A binder that settles on a mixed surface must cover exposed aromatic rings without stranding the charged and polar groups beside them. The site considered here, on a DUF547 domain-containing protein from Gammaproteobacteria, posed this problem by combining tryptophan-rich patches with a stretch dense in carboxylates. Every structure and outcome below was computed, and none came from an assay.

Target sequence: MFRMRAILAITLSLWASVICASEQDNAHLHSPWQAQLERYVSYTADNGKSSEVNYSGWQRDSHQLRQYADSLAEVTRDEYETWDESRQLAFLINAYNAHTVLLILQHYPDLSSIRDIGGWFSSPWSEKVANLLGEQRTLDEIEHGMIRGQDNALREDGFDGFSEPRIHFAVNCASRGCPPLRNEAYTADKLDAQLEHQTRQFLSNRNQNYFRGRTLYLSSIFKWYEEDFTRGWNNWGSLEAFLLHYADALNLDAAEQQTLQEGKVSIKYNDYNWALNDIAD

Starting binder, a 64-residue minibinder: IKEIIKAILKMLKREMYRIKYLMDWIKRISDDDDDDKDRLKVLSEIYKILKEIYDALKEILEAL

Predicted structure:
């Protein structure tokens, strides 16, 4: 009896240690990013439907953000390939958003918009900004190639994408028209809930998305990425199916939902606000 | 020779996608600016040239 109780106690202790170490390892990589976001990202007073970034404060602390980016660069392709899809996607979203902030900090305060970055033959998204999974990457390659799977050059390298249209509410382009930069790092265990919250928060923003008359006015994001809502990703075969799923976030009543279901709603797209999402004075 | 051609093909395809993304960006932000129209024309010409080179090299590789 004593030997069996001792063996059982040791076994349970080993299992508890493995579970604890595994959960710590899953969160460890992105903990510095979490700390940076908590410090420098604030939600607006409109119940957090947008966010603002303290770029001046973050610029003074940019060494810590660069250390995080360096830690992402140390993740090998072989290690990444051992991760489940939720961990892979959380990693890529965090990398995209961190490198977007670093890009702004390189030009801050001498810009009013991310559009001020680049030249005649370049854009903010075409610049090599990230050492990631063994190569220098552009933000376009991370978003469109690695996350969306819509780049045949990167598909040949094994980047097939995640078939997840809610990423459009998680990647941030440093503009007031963007979905909020979440002040929480994405993690594998929270990813679905985090994407759902981002989607609902963005759709509830009445400066971006609103119904008036028989017309649904939407962010230009839905125009630019319409095909991601029509290919059956998350079982949404159309933009209308997506919008009906989120009818409560859009504040559609039963009659408005029925009109949308019947295909009798006109859809128009609002102008996009490219102003830097800098904290308001 | 084959490995050199494969490396060049990979580089060309990635550059073609960079040009494609840049043209898509310009189209999203364009306000019918003549400078933006000129940018799109030049980038479209570069894309066509890269594709012609890509297709020619791919034929050479397949013949080897």
């Amino acid at each position: 009896m004593f030997r069996m109780r001792a063996i059982l106690a040791i076994t349970l202790s080993l299992w508890a240690s493995v579970i604890c170490a595994s959960e710590q390892d899953n969160a460890h990589l992105h903990s510095p990013w979490q700390a940076q976001l908590e410090r420098y990202v604030s939600y607006t007073a409109d119940n957090g439907k947008s966010s603002e970034v303290n770029y001046s404060g973050w610029q003074r602390d940019s060494h810590q953000l660069r250390q995080y980016a360096d830690s992402l660069a140390e993740v090998t392709r072989d290690e990444y390939e051992t991760w489940d899809e939720s961990r892979q996607l959380a990693f890529l979203i965090n990398a995209y958003n961190a490198h977007t902030v670093l890009l702004i900090l390189q030009h801050y305060p001498d810009l009013s918009s991310i559009r001020d970055i680049g030249g005649w033959f370049s854009s903010p998204w075409s610049e090599k900004v990230a050492n990631l999974l063994g190569e220098q990457r552009t933000l376009d390659e991370i978003e469109h190639g690695m996350i969306r799977g819509q780049d045949n050059a990167l598909r040949e390298d094994g980047f097939d994408g995640f078939s997840e249209p809610r990423i459009h509410f998680a990647v941030n382009c440093a503009s007031r028209g963007c979905p909020p930069l979440r002040n929480e790092a994405y993690t594998a265990d929270k990813l679905d809930a985090q994407l759902e919250h981002q989607t609902r928060q963005f759709l509830s923003n009445r400066n971006q998305n609103y119904f008036r008359g028989r017309t649904l006015y939407l962010s230009s994001i839905f125009k630019w990425y319409e095909e991601d809502f029509t290919r059956g990703w998350n079982n949404w075969g159309s933009l209308e199916a997506f919008l009906l799923h989120y009818a409560d976030a859009l504040n559609l009543d039963a009659a408005e939902q029925q009109t949308l279901q019947e295909g009798k709603v006109s859809i128009k797209y609002n102008d996009y606000n490219w102003a830097l999402n800098d904290i308001a004075d | 020779i084959k490995e050199i051609i494969k490396a060049i093909l990979k580089m060309l395809k990635r550059e073609m996608y960079r040009i494609k993304y840049l043209m898509d960006w310009i189209k999203r932000i364009s306000d019918d600016d003549d400078d933006d129209k000129d940018r799109l024309k030049v980038l479209s010409e570069i894309y066509k040239i890269l594709k012609e080179i890509y297709d020619a090299l791919k034929e050479i590789l397949e013949a080897l």

Residues numbered above 100 belong to the target, and all others to the binder. The binder's first helix ran from the target's Glu135 and Asp157, past Asn152 and His144, to Trp224 and Trp274. Its second helix lay against the loop carrying Trp120 and Phe121. Each mutant was made from the running best and compared with it, beginning with the starting design.

The first mutant changed arginine 28 to tyrosine and leucine 43 to methionine. In the first helix, Arg28 had rested on the target's Trp224 and hydrogen-bonded to Tyr225, while Leu43 in the second touched Phe121. The pair ranked far worse. No reliable complex emerged, leaving no new contacts to inspect and no way to divide the blame.

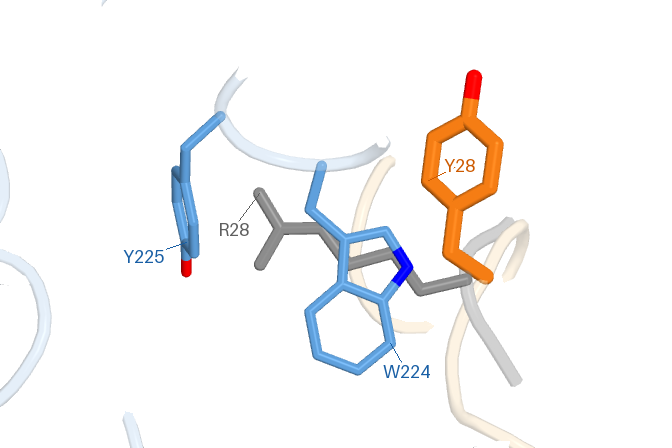
Arginine 28 to tyrosine near Trp224 and Tyr225, with the old side chain gray, the new one orange and target residues blue. Each close-up shows one of several predicted models, with close polar atoms joined by dashes; the text follows the consensus of the predictions, so the two can differ.

Another mutant took arginine 18 to tyrosine and isoleucine 46 to phenylalanine. Arg18, in the first helix, had hydrogen-bonded to the backbone of the target's Phe121, a residue that Ile46 only grazed from the second. The calculation strongly disfavored this combination, and again its placement was uncertain. Two added rings may have crowded the loop, but that was conjecture.

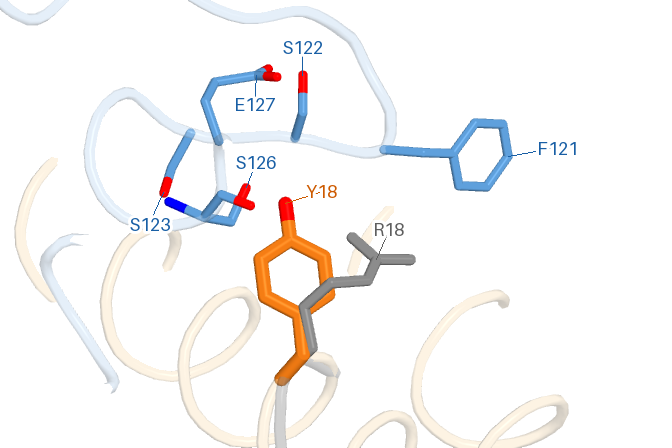
Arginine 18 to tyrosine, overlaid on the earlier design's pose beside Phe121, Ser122 and Ser123.

Lysine 13 to glutamate was paired with aspartate 38 to glutamate. Lys13 had lain against the target's Asn152, Ala153 and Glu156, forming a salt bridge with the last, and Asp38 leaned on Trp120. The substitutions were predicted to be harmless. Glu38 stayed on Trp120, and Glu13 hydrogen-bonded to Asn152 in place of Tyr17, although it now faced a like charge in Glu156. Tolerance of a charge reversal suggested that the salt bridge had contributed little. Neither substitution was kept.

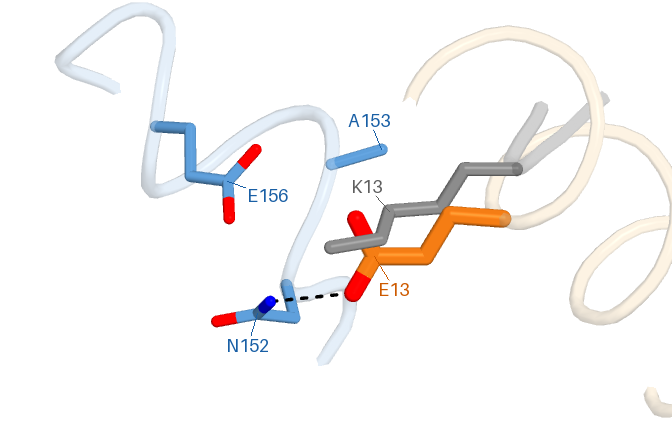
Lysine 13 to glutamate beside Asn152, Ala153 and Glu156.

In the middle of the first helix, tyrosine 21 was changed to lysine and tryptophan 25 to histidine. Tyr21 had covered the target's Asp140, His144 and Asp151, with a hydrogen bond to Asp151. Trp25 had spanned Arg115, Ser123, Pro124, Trp125 and Trp274. This mutant underperformed in silico. His25 touched just Trp125 and Asp140, hydrogen-bonding to the latter, while Lys21 lost Asp151 and approached the positive Arg148. The binder's Tyr17 also came away from Asn152. Losing the tyrosine's broad face and hydroxyl was a plausible cause, though not an isolated one.

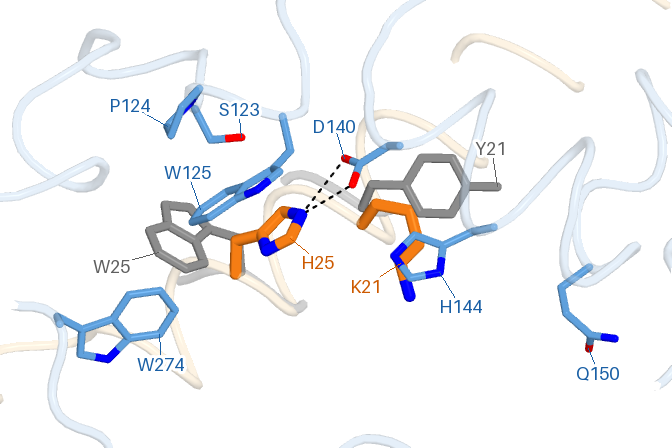
Tryptophan 25 to histidine and tyrosine 21 to lysine, with Trp125, Asp140, His144 and neighboring target residues.

Aspartate 24 to phenylalanine came together with arginine 28 to methionine. Asp24 had no lasting contact with the target, whereas Arg28 met Trp224 and Tyr225. The mutant came out ahead in the prediction and became the running best. Phe24 lay against both target rings, and Met28 stayed on Trp224 without the old hydrogen bond. Trp25 traded its contacts with Arg115, Ser123 and Pro124 for Trp224 and a hydrogen bond to Asp140. Covering an aromatic patch with nonpolar side chains probably accounted for the gain, which belonged to the pair jointly.

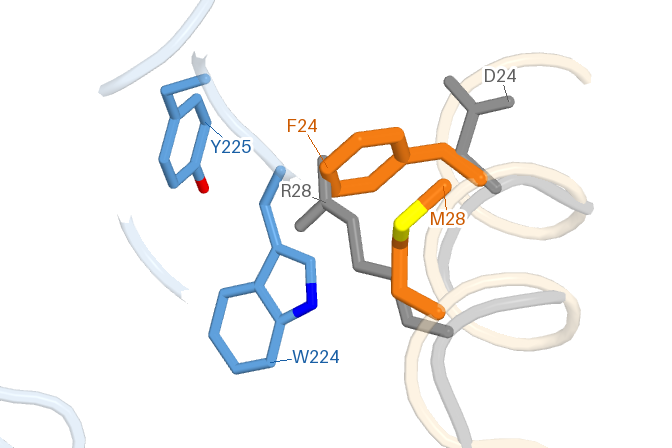
Arginine 28 to methionine and aspartate 24 to phenylalanine at Trp224 and Tyr225.

Arginine 39 to alanine was tested alone. From the second helix, Arg39 had lain along the target's Trp120 and hydrogen-bonded to the backbone of Gly119 and Trp120. Truncating it was predicted to be very harmful. Ala39 touched only Phe121, and the damage spread: Arg18 and Asp35 lost their hydrogen bonds to the loop, and Val42 left Trp120. Arginine can donate several hydrogen bonds while laying its long side chain against a ring, so it probably held this loop in position for its neighbors.

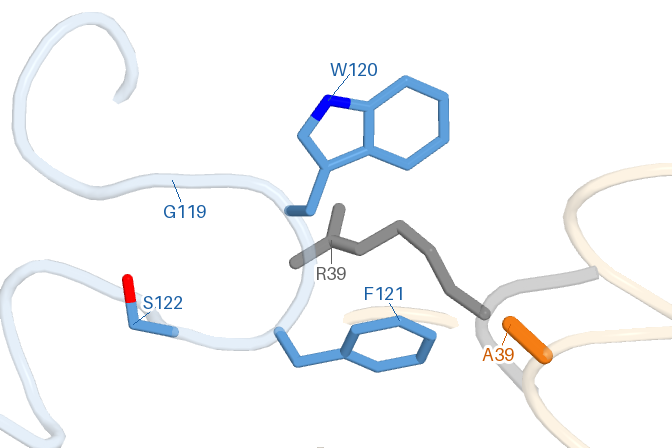
Arginine 39 to alanine beside the loop from Gly119 to Ser122.

Lysine 13 to leucine was combined with lysine 20 to arginine, both in the first helix. Lys13 had its salt bridge to the target's Glu156 and contacts with Asn152 and Ala153, while Lys20 had no regular partner. This mutant ranked better, and both substitutions were carried forward. Leu13 kept Asn152 and Ala153 but gave up Glu156, and Arg20 remained unengaged. Elsewhere, Tyr17 lost its bond to the Asn152 backbone and Trp25 left Trp224. The contacts did not explain the gain, although leucine may cover the small alanine with less cost in shed water than a charged residue.

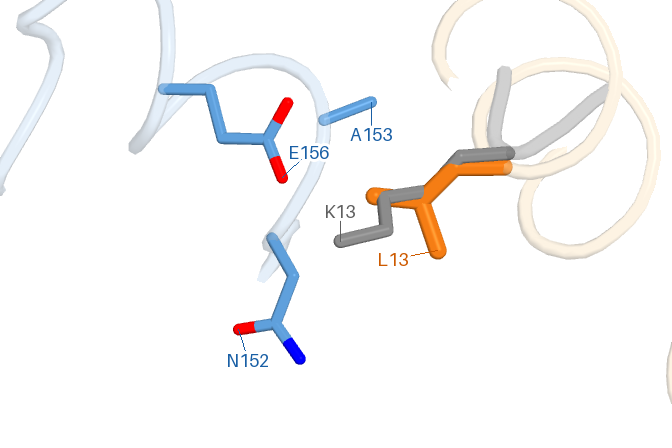
Lysine 13 to leucine near Asn152, Ala153 and Glu156.

Leucine 13 was then changed to glycine, and arginine 39 to glutamine. These residues had contacted opposite parts of the site, Leu13 at the target's Asn152 and Ala153 and Arg39 at Gly119 and Trp120. The mutant fell far behind in the prediction, with no dependable bound arrangement. The result agreed with a need for arginine at position 39, but glycine removes a side chain and tends to loosen a helix, so either substitution could have contributed.

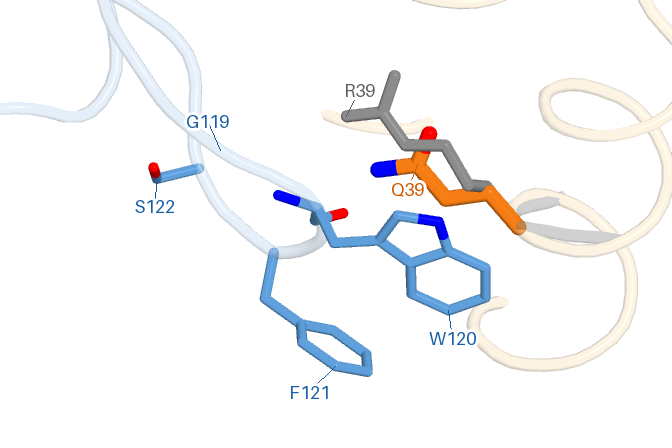
Arginine 39 to glutamine, overlaid on the earlier design's pose near Gly119, Trp120 and Phe121.

A further mutant changed leucine 22 to methionine and tryptophan 25 to glutamate. Leu22 had rested on the target's Phe121, Ser122 and Ser123, and Trp25 by now touched Trp125 and hydrogen-bonded to Asp140. The ranking hardly moved, and the running best stood. Met22 shifted to Ser122 and Ser126, while Leu43 lost Phe121. Glu25 kept Trp125 and hydrogen-bonded to Ser123, despite the nearby negative charge of Asp140, and Met28 gained Trp125 and Trp274. The large ring at position 25 appeared dispensable, perhaps because methionine took over some of its packing.

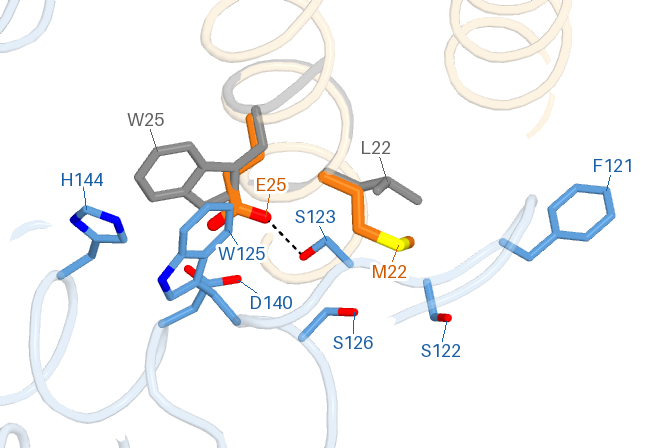
Tryptophan 25 to glutamate and leucine 22 to methionine, with Ser122, Ser123, Trp125, Ser126 and Asp140.

Aspartate 35 to glutamate and aspartate 38 to glutamate lengthened two acids in the second helix. Both had touched the target's Trp120, and Asp35 also hydrogen-bonded to it. The calculation was indifferent, and the aspartates were retained. Glu35 preserved the hydrogen bond but not the packing, and Glu38 still met the tryptophan. There seemed to be room for an extra methylene at each position, but no reward for it.

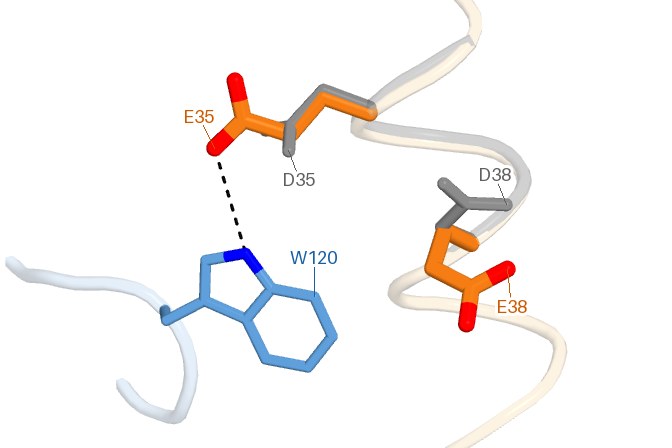
Aspartate 35 to glutamate and aspartate 38 to glutamate around Trp120.

Aspartate 35 to asparagine was tried with leucine 43 to methionine, altering one partner of the target's Trp120 and one of Phe121. The mutant ranked about level with the running best and was not adopted. Asn35 still hydrogen-bonded to Trp120, suggesting that this bond needed no charge, and Met43 stayed on Phe121. Asp31 gained a salt bridge to Arg115 and Arg39 a bond to the Ser122 backbone, while Val42 left Phe121. Because methionine was tolerated here, Tyr28 became the likelier cause of the first mutant's poor showing.

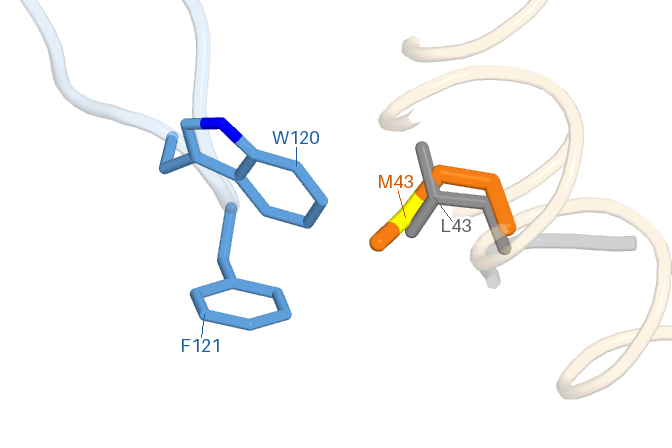
Leucine 43 to methionine next to Trp120 and Phe121.

Tryptophan 25 to aspartate was made on its own, replacing the ring that touched the target's Trp125 and hydrogen-bonded to Asp140. The substitution was predicted to be helpful and joined the running best. Asp25 hydrogen-bonded to Ser123 and fitted against Ser123 and Trp125, although it lay near the like charge of Asp140. Met28 gained Trp125, Tyr21 moved from Asp151 to Gln150 and bonded to its backbone, and Arg18 lost its bond to Phe121. A short hydrogen-bond acceptor may have let the helix settle more comfortably. Glutamate had reached the same serine in a mutant that gained nothing, so that bond alone was an incomplete explanation.

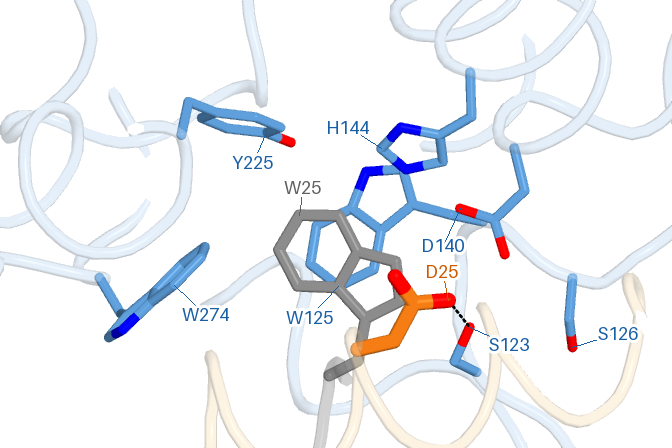
Tryptophan 25 to aspartate among Ser123, Trp125, Asp140 and nearby target residues.

Valine 42 to threonine exchanged a methyl group for a hydroxyl where the second helix met the target's Trp120 and Phe121. It proved neutral in silico and was set aside. Thr42 kept both contacts, though Asp35 no longer packed against Trp120. Valine and threonine are nearly the same shape, which probably mattered more here than polarity.

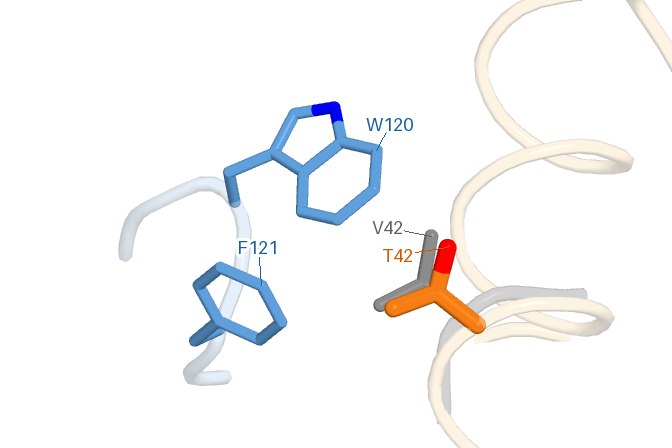
Valine 42 to threonine against Trp120 and Phe121.

Tyrosine 21 to threonine accompanied valine 42 to leucine. Tyr21 had been covering the target's Asp140, His144 and Gln150 and bonding to the Gln150 backbone, while Val42 touched both Trp120 and Phe121. The calculation disfavored the pair. Thr21 reached only Asp140, and Leu42 only Phe121. Both positions lost contacts, but this second setback on replacing Tyr21 supported the inference that its ring and hydroxyl were useful.

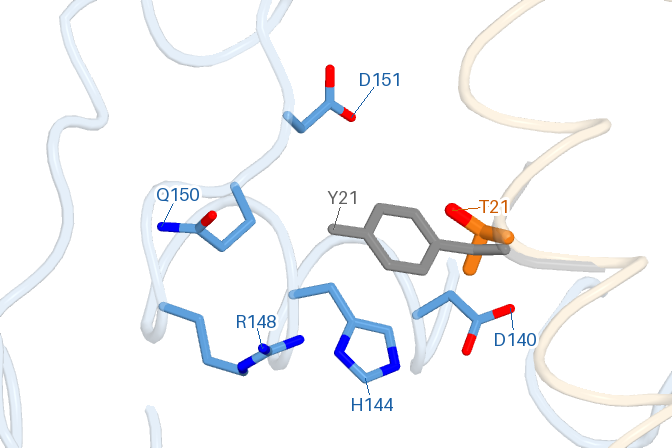
Tyrosine 21 to threonine near Asp140, His144 and Gln150.

Leucine 22 to valine was combined with aspartate 35 to glutamate. Leu22 had contacted the target from Phe121 to Ser123, and Asp35 hydrogen-bonded to Trp120. These substitutions were predicted to be harmless, and neither was taken forward. Glu35 both bonded to and touched Trp120, whereas Val22 retained only Ser122 and Tyr21 packed less against Gln150. The extra reach of leucine at position 22 apparently counted for little.

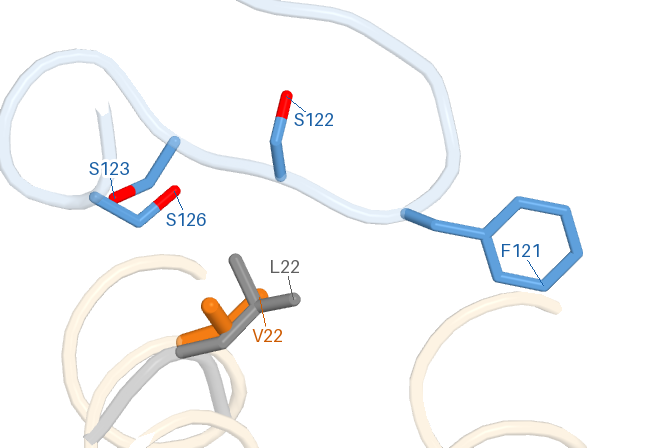
Leucine 22 to valine beside Phe121, Ser122 and Ser123.

Tyrosine 17 to leucine was made with leucine 22 to isoleucine. In the first helix, Tyr17 had lain on the target's Asp151 and Asn152 and hydrogen-bonded to Asn152, while Leu22 sat on Phe121, Ser122 and Ser123. This mutant ranked worse. Leu17 kept only Asp151, Ile22 exchanged Ser123 for Ser126, and Tyr21 swung from Gln150 back to Asp151. Since position 22 had accepted methionine and valine, the loss of Tyr17 and its hold on Asn152 was the more probable cause.

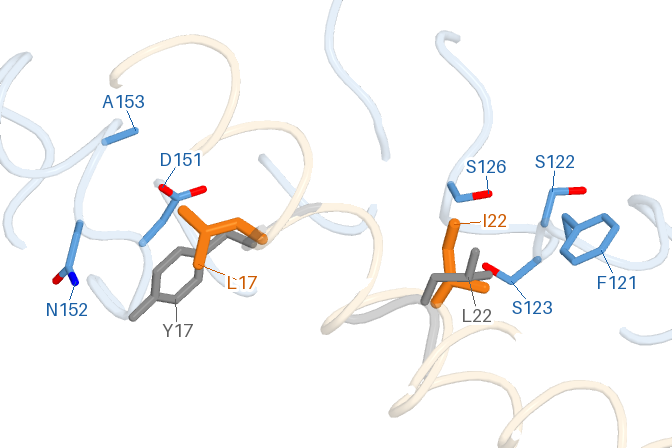
Leucine 22 to isoleucine and tyrosine 17 to leucine, with Phe121, Ser122, Asp151 and Asn152.

Tyrosine 17 to lysine was paired with aspartate 38 to isoleucine, replacing a partner of the target's Asp151 and Asn152 and a partner of Trp120. The mutant underperformed badly in silico. Ile38 still touched Trp120, and Lys17 formed salt bridges with Glu141 and Asp151, but it left Asn152. Leu13 lost Asn152 and Ala153, and Lys10 lost its salt bridge to Asp157. Hydrogen bonds regained by Arg18 and Tyr21 did not compensate. The new ion pairs may have come at the price of unseating this end of the helix, though a cost from Ile38 could not be excluded.

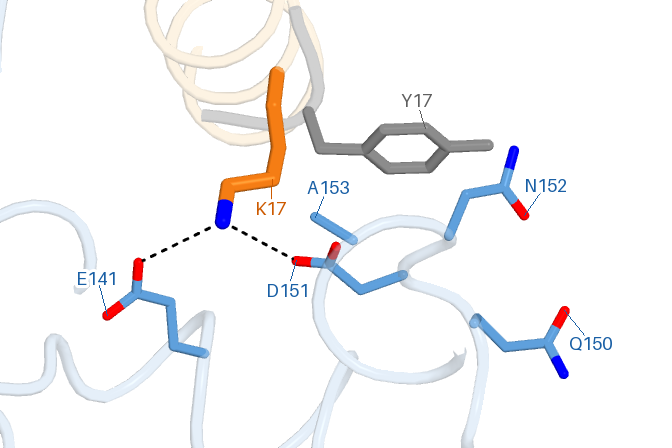
Tyrosine 17 to lysine near Glu141, Asp151 and Asn152.

The best design overall therefore carried five substitutions: lysine 13 to leucine, lysine 20 to arginine, aspartate 24 to phenylalanine, tryptophan 25 to aspartate and arginine 28 to methionine. It ranked far better than the starting design, and its interface was predicted with confidence.

Final binder sequence: IKEIIKAILKMLLREMYRIRYLMFDIKMISDDDDDDKDRLKVLSEIYKILKEIYDALKEILEAL

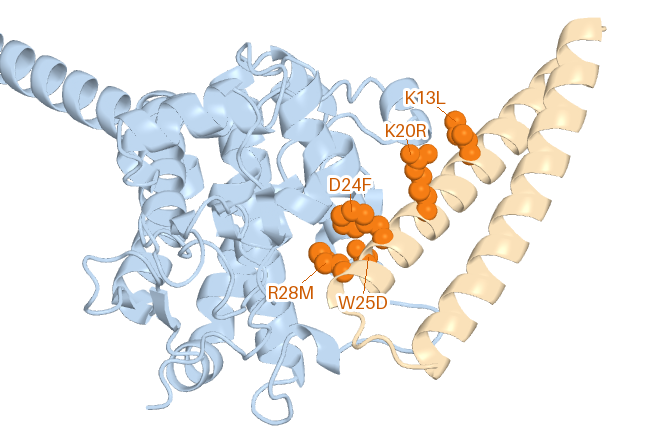
The whole final complex, with the target pale blue, the binder pale orange and side chains that differ from the start shown as orange spheres.

For this target, the predictions favored arginine at binder position 39 to grip the backbone around Trp120, and tyrosines at 17 and 21 to combine broad packing with hydrogen bonds along Gln150 to Asn152. They favored phenylalanine at 24 together with methionine at 28 over the aromatic patch of Trp125, Trp224, Tyr225 and Trp274, and a short aspartate at 25 facing Ser123. Leucine at 13, against Ala153, was favored in company with arginine at 20. Positions 22, 35, 38, 42 and 43 accepted conservative substitutions without benefit. The calculation argued most clearly against removing Arg39. On the less direct evidence of paired substitutions, it also argued against replacing either tyrosine, even with a lysine aimed at nearby acids, against glycine at 13, and against new aromatic rings at 18, 28 or 46.